The target is a polymerase nucleotidyl transferase domain-containing protein from Verrucomicrobiota, possibly just one domain of it. Its site spans helices, strands and loops, mixing nonpolar, acidic and basic side chains.

Target sequence: MKARRLIREDTLRDPRYPAHKIADQLLPYLRVLVEQFQPHRVILFGSYAYGQPNRDSDVDLLIIKELRQSPLKEAIAIRQAWWPVRKVSASLPFDLLVIDEAGHRERLEHAAGFYDRAVSEGLTLA

The binder is a 121-residue nanobody, numbered sequentially rather than by an antibody scheme.

Starting sequence: QVQLQESGGGLVQAGGSLRLSCAASGRLPSYYKRGWYRQAPGKERELVATIDSAGYEYYADSVRGRFTIARDNAKNTVYLQMNSLNPEDTAVYYCNARVRFLEDLRKYDYWGQGTQVTVSS

A model of the two together, with the target as the first chain:
């Protein structure tokens, strides 16, 4: 089964979360991300998860995946894969952070306040 | 500590073009986004365009197709090329550097002092 079964569309479209307002625009990006990079987890956090977004608000994604290169180069690769999507969906003001499982667990154990909120109140979309 | 300096603002006729520059001093962390915001009298500040450390560009709907953001990493400078200007583009333009620390995901903003762009009809 392709990326659609790995994406939590029902969570993304749930009207209780501000993210539902951009679900149609966001889904094509999530499909490419899941299909090409096979993340362990994708968490939407920030205003689209638990805040009051406006049209200028970032779309904040925490991407937990195996690192084959530096986190910055991983983010670059994802951005490059997203270039064709901009022709079929609206451009979104993404903010990407990529981390591996070990780094994710380390931060959870040390309970950085903003990080802890992003994980506990964020929307796991994949 | 990052400091930002805008240049290139001024008065221009409608239909004209202008190029803004924003030089950054100091070091930016790995996760950063550079951008331009603007504020017209009596209005809230609004996002115009951004470019992140990976080169991803975002444009507000009101400027898409007319404005282009670009980055010169060697000079630690971002540019905003503004074409087909109309009087509604009249505003103070602020450059921004938004940084995020991976350890806590917290965002911090650095702002320039602003540069006036006035588009006469």
């Amino acid at each position: 089964m392709k990326a659609r079964r790995l994406i939590r569309e029902d969570t993304l479209r749930d009207p209780r979360y501000p993210a539902h307002k951009i679900a149609d625009q966001l889904l094509p990006y999530l499909r490419v991300l899941v299909e090409q990079f096979q993340p362990h987890r994708v968490i939407l956090f920030g205003s689209y998860a638990y805040g009051q977004p406006n049209r200028d608000s970032d779309v904040d994604l925490l991407i937990i995946k195996e690192l084959r290169q530096s986190p910055l180069k991983e983010a670059i690769a994802i951005r490059q894969a997203w270039w064709p999507v901009r022709k079929v969906s609206a451009s979104l003001p993404f903010d990407l952070l990529v981390i591996d499982e070990a780094g994710h667990r380390e931060r959870l154990e040390h309970a950085a306040g903003f990080y802890d909120r992003a994980v506990s109140e964020g929307l796991t979309l994949a | 500590q990052v400091q930002l300096q805008e240049s290139g603002g001024g008065l221009v006729q409608a239909g004209g073009s202008l190029r803004l520059s924003c030089a950054a001093s100091g070091r930016l962390p790995s996760y950063y986004k550079r951008g331009w915001y603007r504020q017209a009298p009596g209005k809230e500040r609004e996002l115009v365009a951004t470019i992140d450390s990976a080169g991803y560009e975002y444009y507000a709907d009101s400027v898409r197709g007319r404005f282009t953001i670009a980055r010169d990493n060697a000079k630690n400078t971002v540019y905003l090329q503004m074409n087909s200007l109309n009087p509604e583009d009249t505003a103070v333009y602020y450059c921004n550097a938004r940084v995020r620390f991976l350890e806590d995901l917290r965002k911090y903003d650095y702002w320039g002092q602003g540069t006036q762009v006035t588009v006469s009809s």

Every structure and binding outcome here comes from computational prediction, not measurement. Each step makes one or more swaps in the parent, the best design so far, and is compared with it.

Q: Do Y to R at position 56 and R to T at position 100 make the binder less effective?

A: Yes, far less effective, by prediction, so the parent stays. In CDR2, Y56 lies against target R79, L92 and F94. In CDR3, R100 touches target F45 and L97 and forms salt bridges with D60 and D95. The variant cannot be placed reliably, and neither swap can be blamed alone.

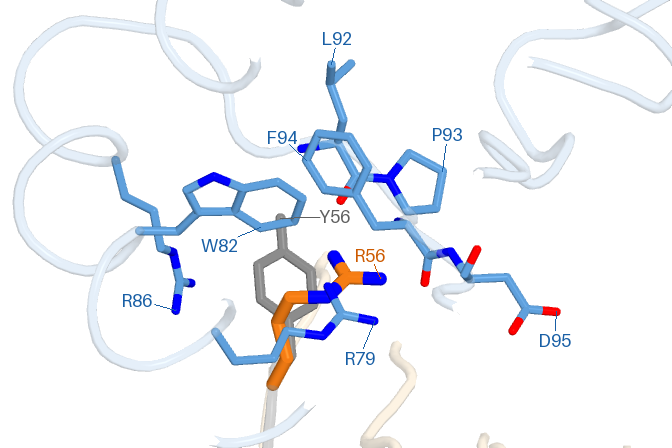
Y to R at position 56, overlaid on the parent's pose near target R79, L92 and F94, with the old side chain gray, the new one orange and target residues blue. Here and below, any dashes link polar atoms that lie close in one sampled model; the text counts only contacts that most of the models share.

Q: Does S to F at position 53 leave binding intact?

A: Yes, and predicted binding improves. This CDR2 serine only grazes target L72, whereas phenylalanine rests against L72, A75 and I76. Binder S30 and Y31 also gain contact with L72, although binder K107 loses its salt bridge to target D60. Covering the nonpolar helix face probably explains the gain. F53 is carried forward.

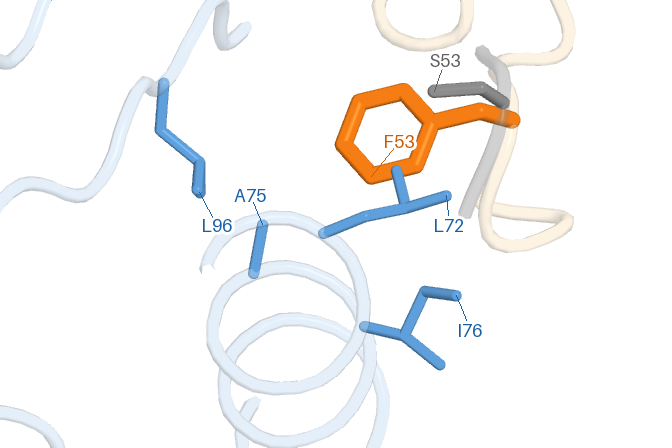
S to F at position 53, beside target L72, A75 and I76.

Q: Is binding lower or higher after Y to E at position 58 and R to Y at position 98?

A: Much lower, as modelled, and both swaps are dropped. In the parent, Y58 of CDR2 covers target S91, L92 and P93, while R98 of CDR3 pairs with target D58. No dependable complex emerges for the variant. Losing the ring, the charge pair or both could be responsible.

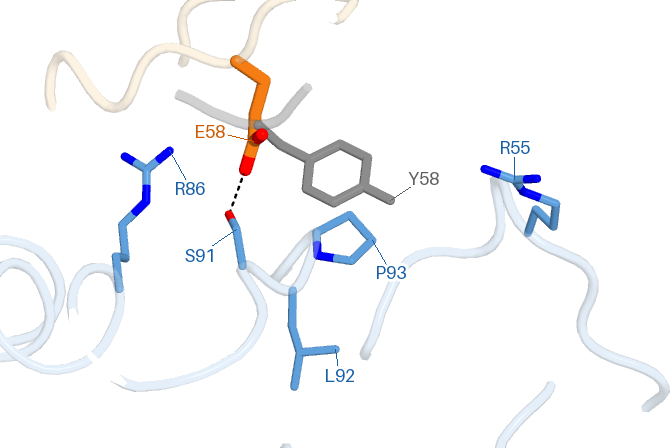
Y to E at position 58, beside target S91, L92 and P93.

Q: Are Y to W at position 31, L to P at position 102 and E to R at position 103 together positive, negative or null for affinity?

A: Positive, the prediction says, and all three join the parent. In CDR1, W31 gives up tyrosine's hydrogen bonds to the target backbone but lies against P71 and A75 as well as L72 and L97. In CDR3, P102 sheds leucine's contacts with target P71 and L97 while keeping a backbone hydrogen bond to R107. R103 adds a salt bridge to target E106, which glutamate could not make. This step does not separate their contributions.

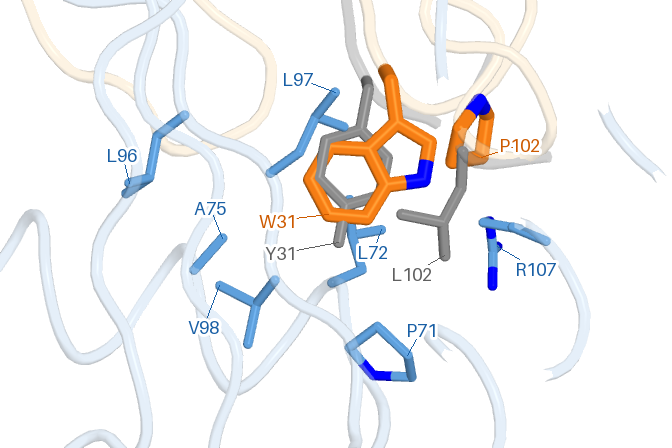
Y to W at position 31 and L to P at position 102, near target P71, L72, A75, L97 and R107.

Q: Does Y to A at position 56 render the binder less effective?

A: Yes, predicted binding falls sharply, and the swap is discarded. Y56 leans on target R79, R86 and F94 and hydrogen-bonds to the L92 backbone. Alanine has neither ring nor hydroxyl, which may be why the variant finds no convincing placement.

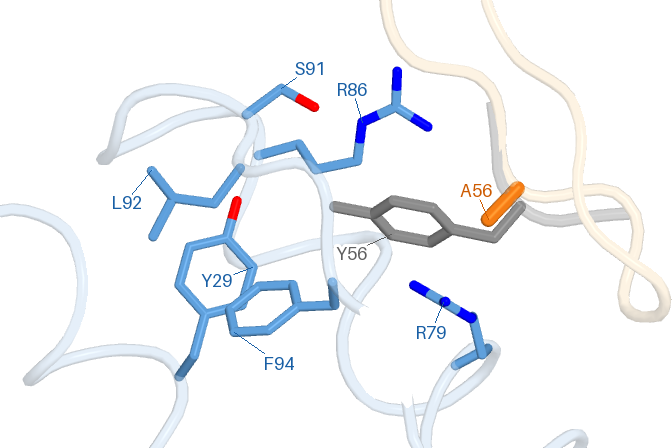
Y to A at position 56, among target R79, R86, L92 and F94.

Q: Does Y to K at position 56 leave binding intact?

A: No, it severely impairs modelled binding, so tyrosine stays. The same contacts are at stake, and again the binder's position is uncertain. Length apparently cannot replace a flat ring, and lysine's positive charge may be unwelcome beside target R79 and R86.

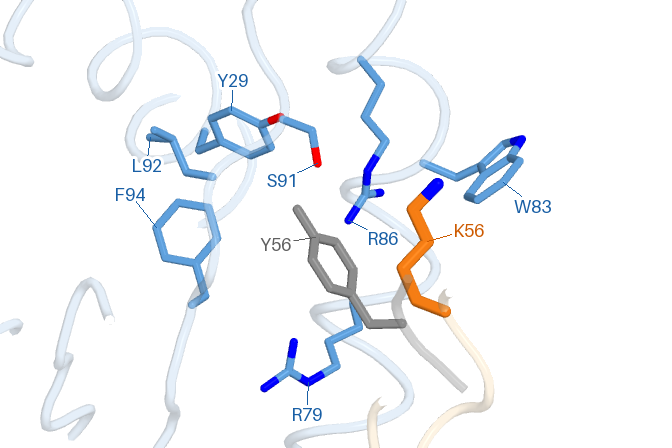
Y to K at position 56, among target R79, W83, R86 and F94.

Q: Is binding lower or higher after L to F at position 105?

A: Lower, by prediction, and leucine is kept. This CDR3 residue nestles among target F45, L97, F114 and Y115. Phenylalanine trades F45 and Y115 for target I99 and R107, and binder R100 also loses F45. The larger ring seems to fit this nonpolar patch less well.

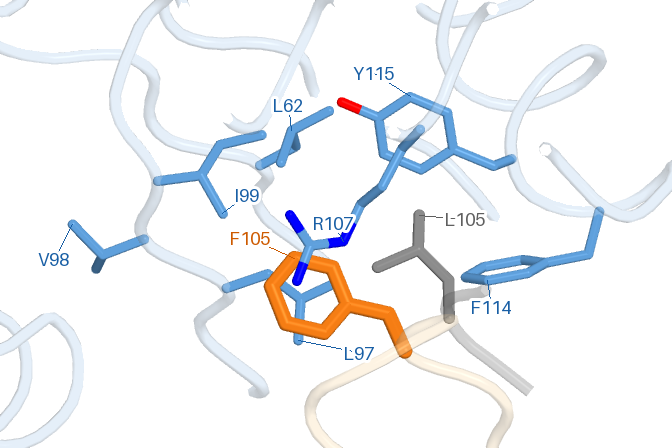
L to F at position 105, near target L97, I99, R107, F114 and Y115.

Q: Is K to E at position 33 positive, negative or null for affinity?

A: Strongly negative, as computed, so the parent stands. K33 in CDR1 forms a salt bridge with target D58 and a hydrogen bond to the F94 backbone. The variant yields no trustworthy arrangement, plausibly because glutamate repels D58 and cannot donate that hydrogen bond.

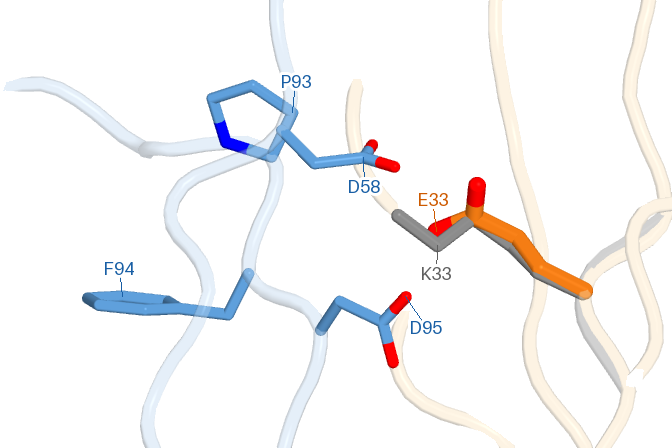
K to E at position 33, overlaid on the parent's pose near target D58, F94 and D95.

Q: Does K to S at position 107 make the binder less effective?

A: No, it is predicted to be more effective, and S107 is carried forward. The CDR3 lysine pairs with target D58, whereas serine makes no lasting contact. Elsewhere, binder L105 gains target L62. Binder K33 and R98 also pair with D58, so the lost bridge may be redundant, but the contacts do not fully explain the gain.

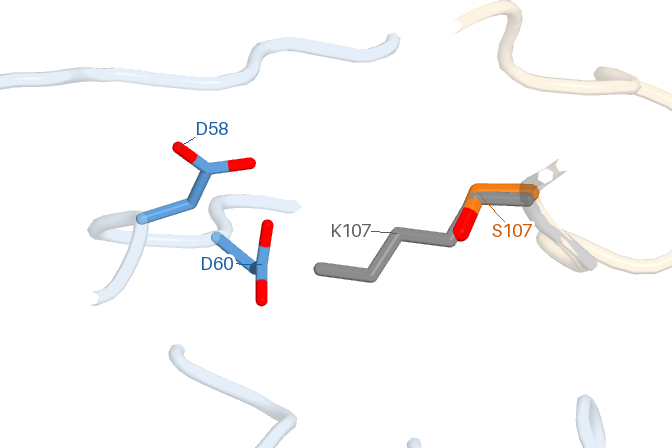
K to S at position 107, near target D58 and D60.

Q: Does R to I at position 103 leave binding intact?

A: No, it impairs predicted binding, and arginine stays. R103 has a salt bridge to target E106 and a backbone hydrogen bond to R107, while isoleucine merely brushes R107. This suggests that those polar links are useful.

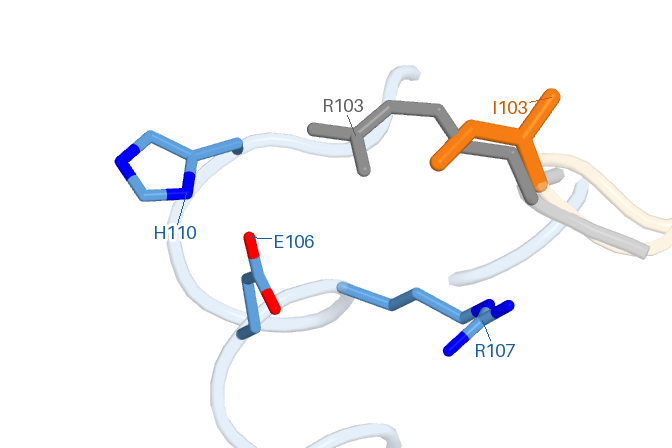
R to I at position 103, beside target E106, R107 and H110.

Q: Is binding lower or higher after R to N at position 106?

A: Far lower in the model, so the swap is dropped. R106 in CDR3 lies against target F114, and the asparagine variant cannot be positioned with confidence. A shorter side chain may miss that ring, though this contact alone hardly explains so large a loss.

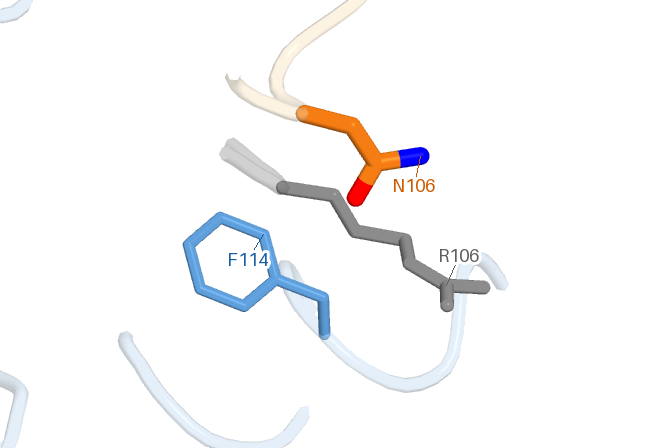
R to N at position 106, beside target F114.

Q: Do S to P at position 30 and Y to W at position 56 rate as positive, negative or null for affinity?

A: Positive, by prediction, and both enter the parent. P30 in CDR1 touches target L72, as serine does. W56 keeps tyrosine's contacts, including hydrogen bonds to target S91 and the L92 backbone, and also reaches Y29, W82 and W83. The backbone of binder E57 gains a hydrogen bond to S91. The broader ring plausibly suits this aromatic pocket, but this step alone cannot divide the credit.

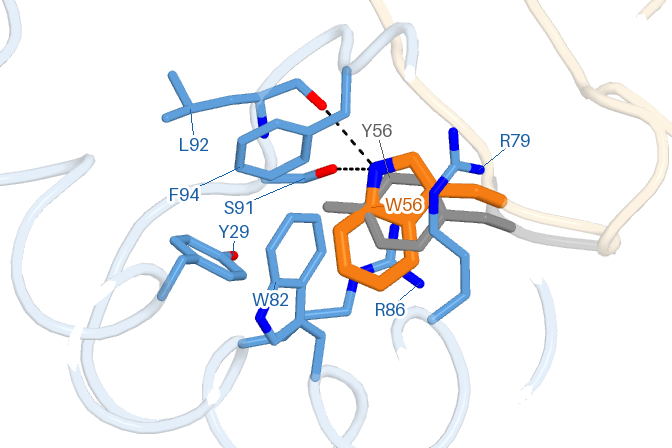
Y to W at position 56, among target Y29, R79, W82, R86 and F94.

Q: Do E to I at position 57 and Y to P at position 58 render the binder less effective?

A: Yes, far less effective, as computed, and neither CDR2 swap is kept. The backbone hydrogen bond from position 57 moves from target S91 to R86. P58 still touches target S91 and P93 but loses D56 and L92. Binder K33 loses its hydrogen bonds to the target backbone, and W56 its bond to S91. Proline may distort this stretch, although isoleucine could contribute too.

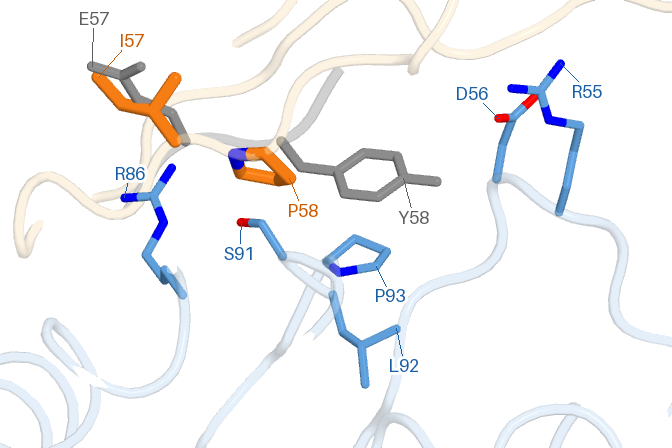
E to I at position 57 and Y to P at position 58, near target D56, R86, S91 and P93.

Q: Does W to Y at position 56 leave binding intact?

A: No, predicted binding weakens, so tryptophan stays. Tyrosine keeps the hydrogen bonds but loses target Y29, W82, W83 and R86. A salt bridge gained between binder E46 and target R55 evidently does not compensate. Because P30 remains, this step isolates a benefit of tryptophan, probably its wider reach.

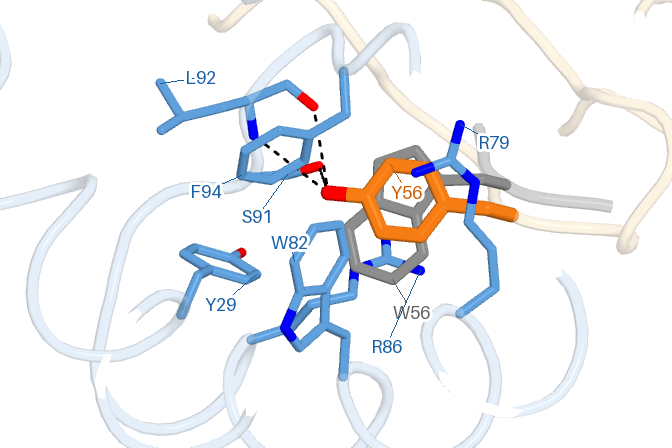
W to Y at position 56, among target Y29, R79, W82, R86 and F94.

Q: Is binding lower or higher after Y to R at position 58?

A: Much lower, by prediction, and the parent is unchanged. Tyrosine hydrogen-bonds to target D56 and covers S91, L92 and P93. Arginine retains only P93 and adds a hydrogen bond to the target R55 backbone. Binder P30 loses target L72, and binder K33 its bonds to the target backbone, suggesting that the ring helps seat the wider interface.

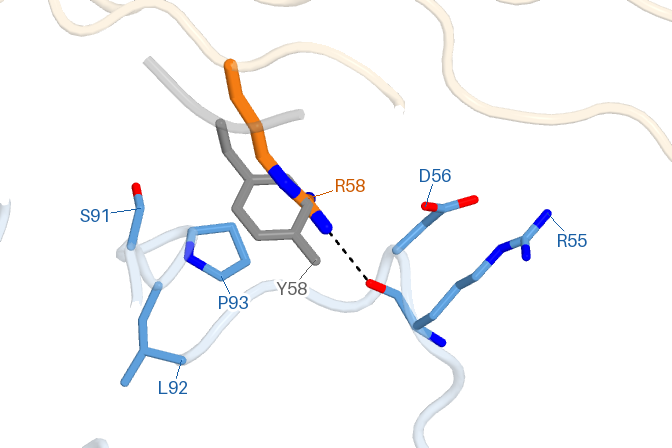
Y to R at position 58, near target R55, D56, S91, L92 and P93.

The best design overall carries the new residues P30, W31, F53, W56, P102, R103 and S107. It is predicted to bind far better than the start, with a confidently modelled interface.

Final sequence: QVQLQESGGGLVQAGGSLRLSCAASGRLPPWYKRGWYRQAPGKERELVATIDFAGWEYYADSVRGRFTIARDNAKNTVYLQMNSLNPEDTAVYYCNARVRFPRDLRSYDYWGQGTQVTVSS

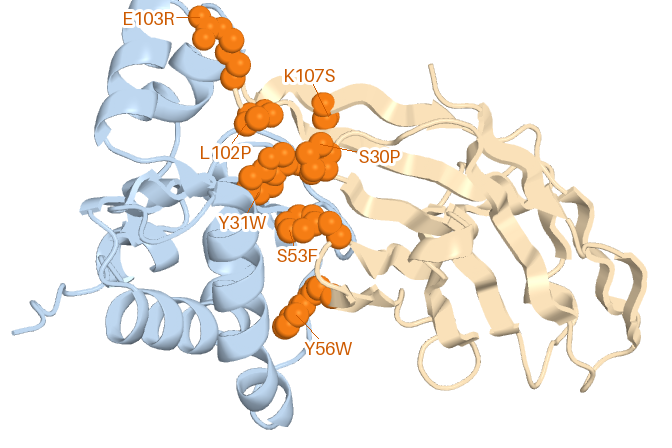
The final complex, with the target pale blue, the binder pale orange and side chains that differ from the start as orange spheres.

Against this target, the predictions favor aromatic side chains in CDR2: phenylalanine at 53 for the helix bearing target L72 and I76, tryptophan at 56 for the pocket around target R79, W82 and F94, and tyrosine at 58 for the target's S91 to P93 loop. They also favor lysine at 33 facing target D58, arginine at 103 facing E106, arginine at 106 against F114, and leucine at 105 near F45 and Y115. Binder R98 and R100 pair with target aspartates but, like P30, W31 and P102, are never tested alone.

The swaps to avoid, by prediction, are small or positively charged residues at 56, arginine at 58, charge reversal at 33, isoleucine at 103, a bulkier ring at 105 and asparagine at 106. Not every salt bridge is worth keeping: at binder position 107, serine fares better than a paired lysine.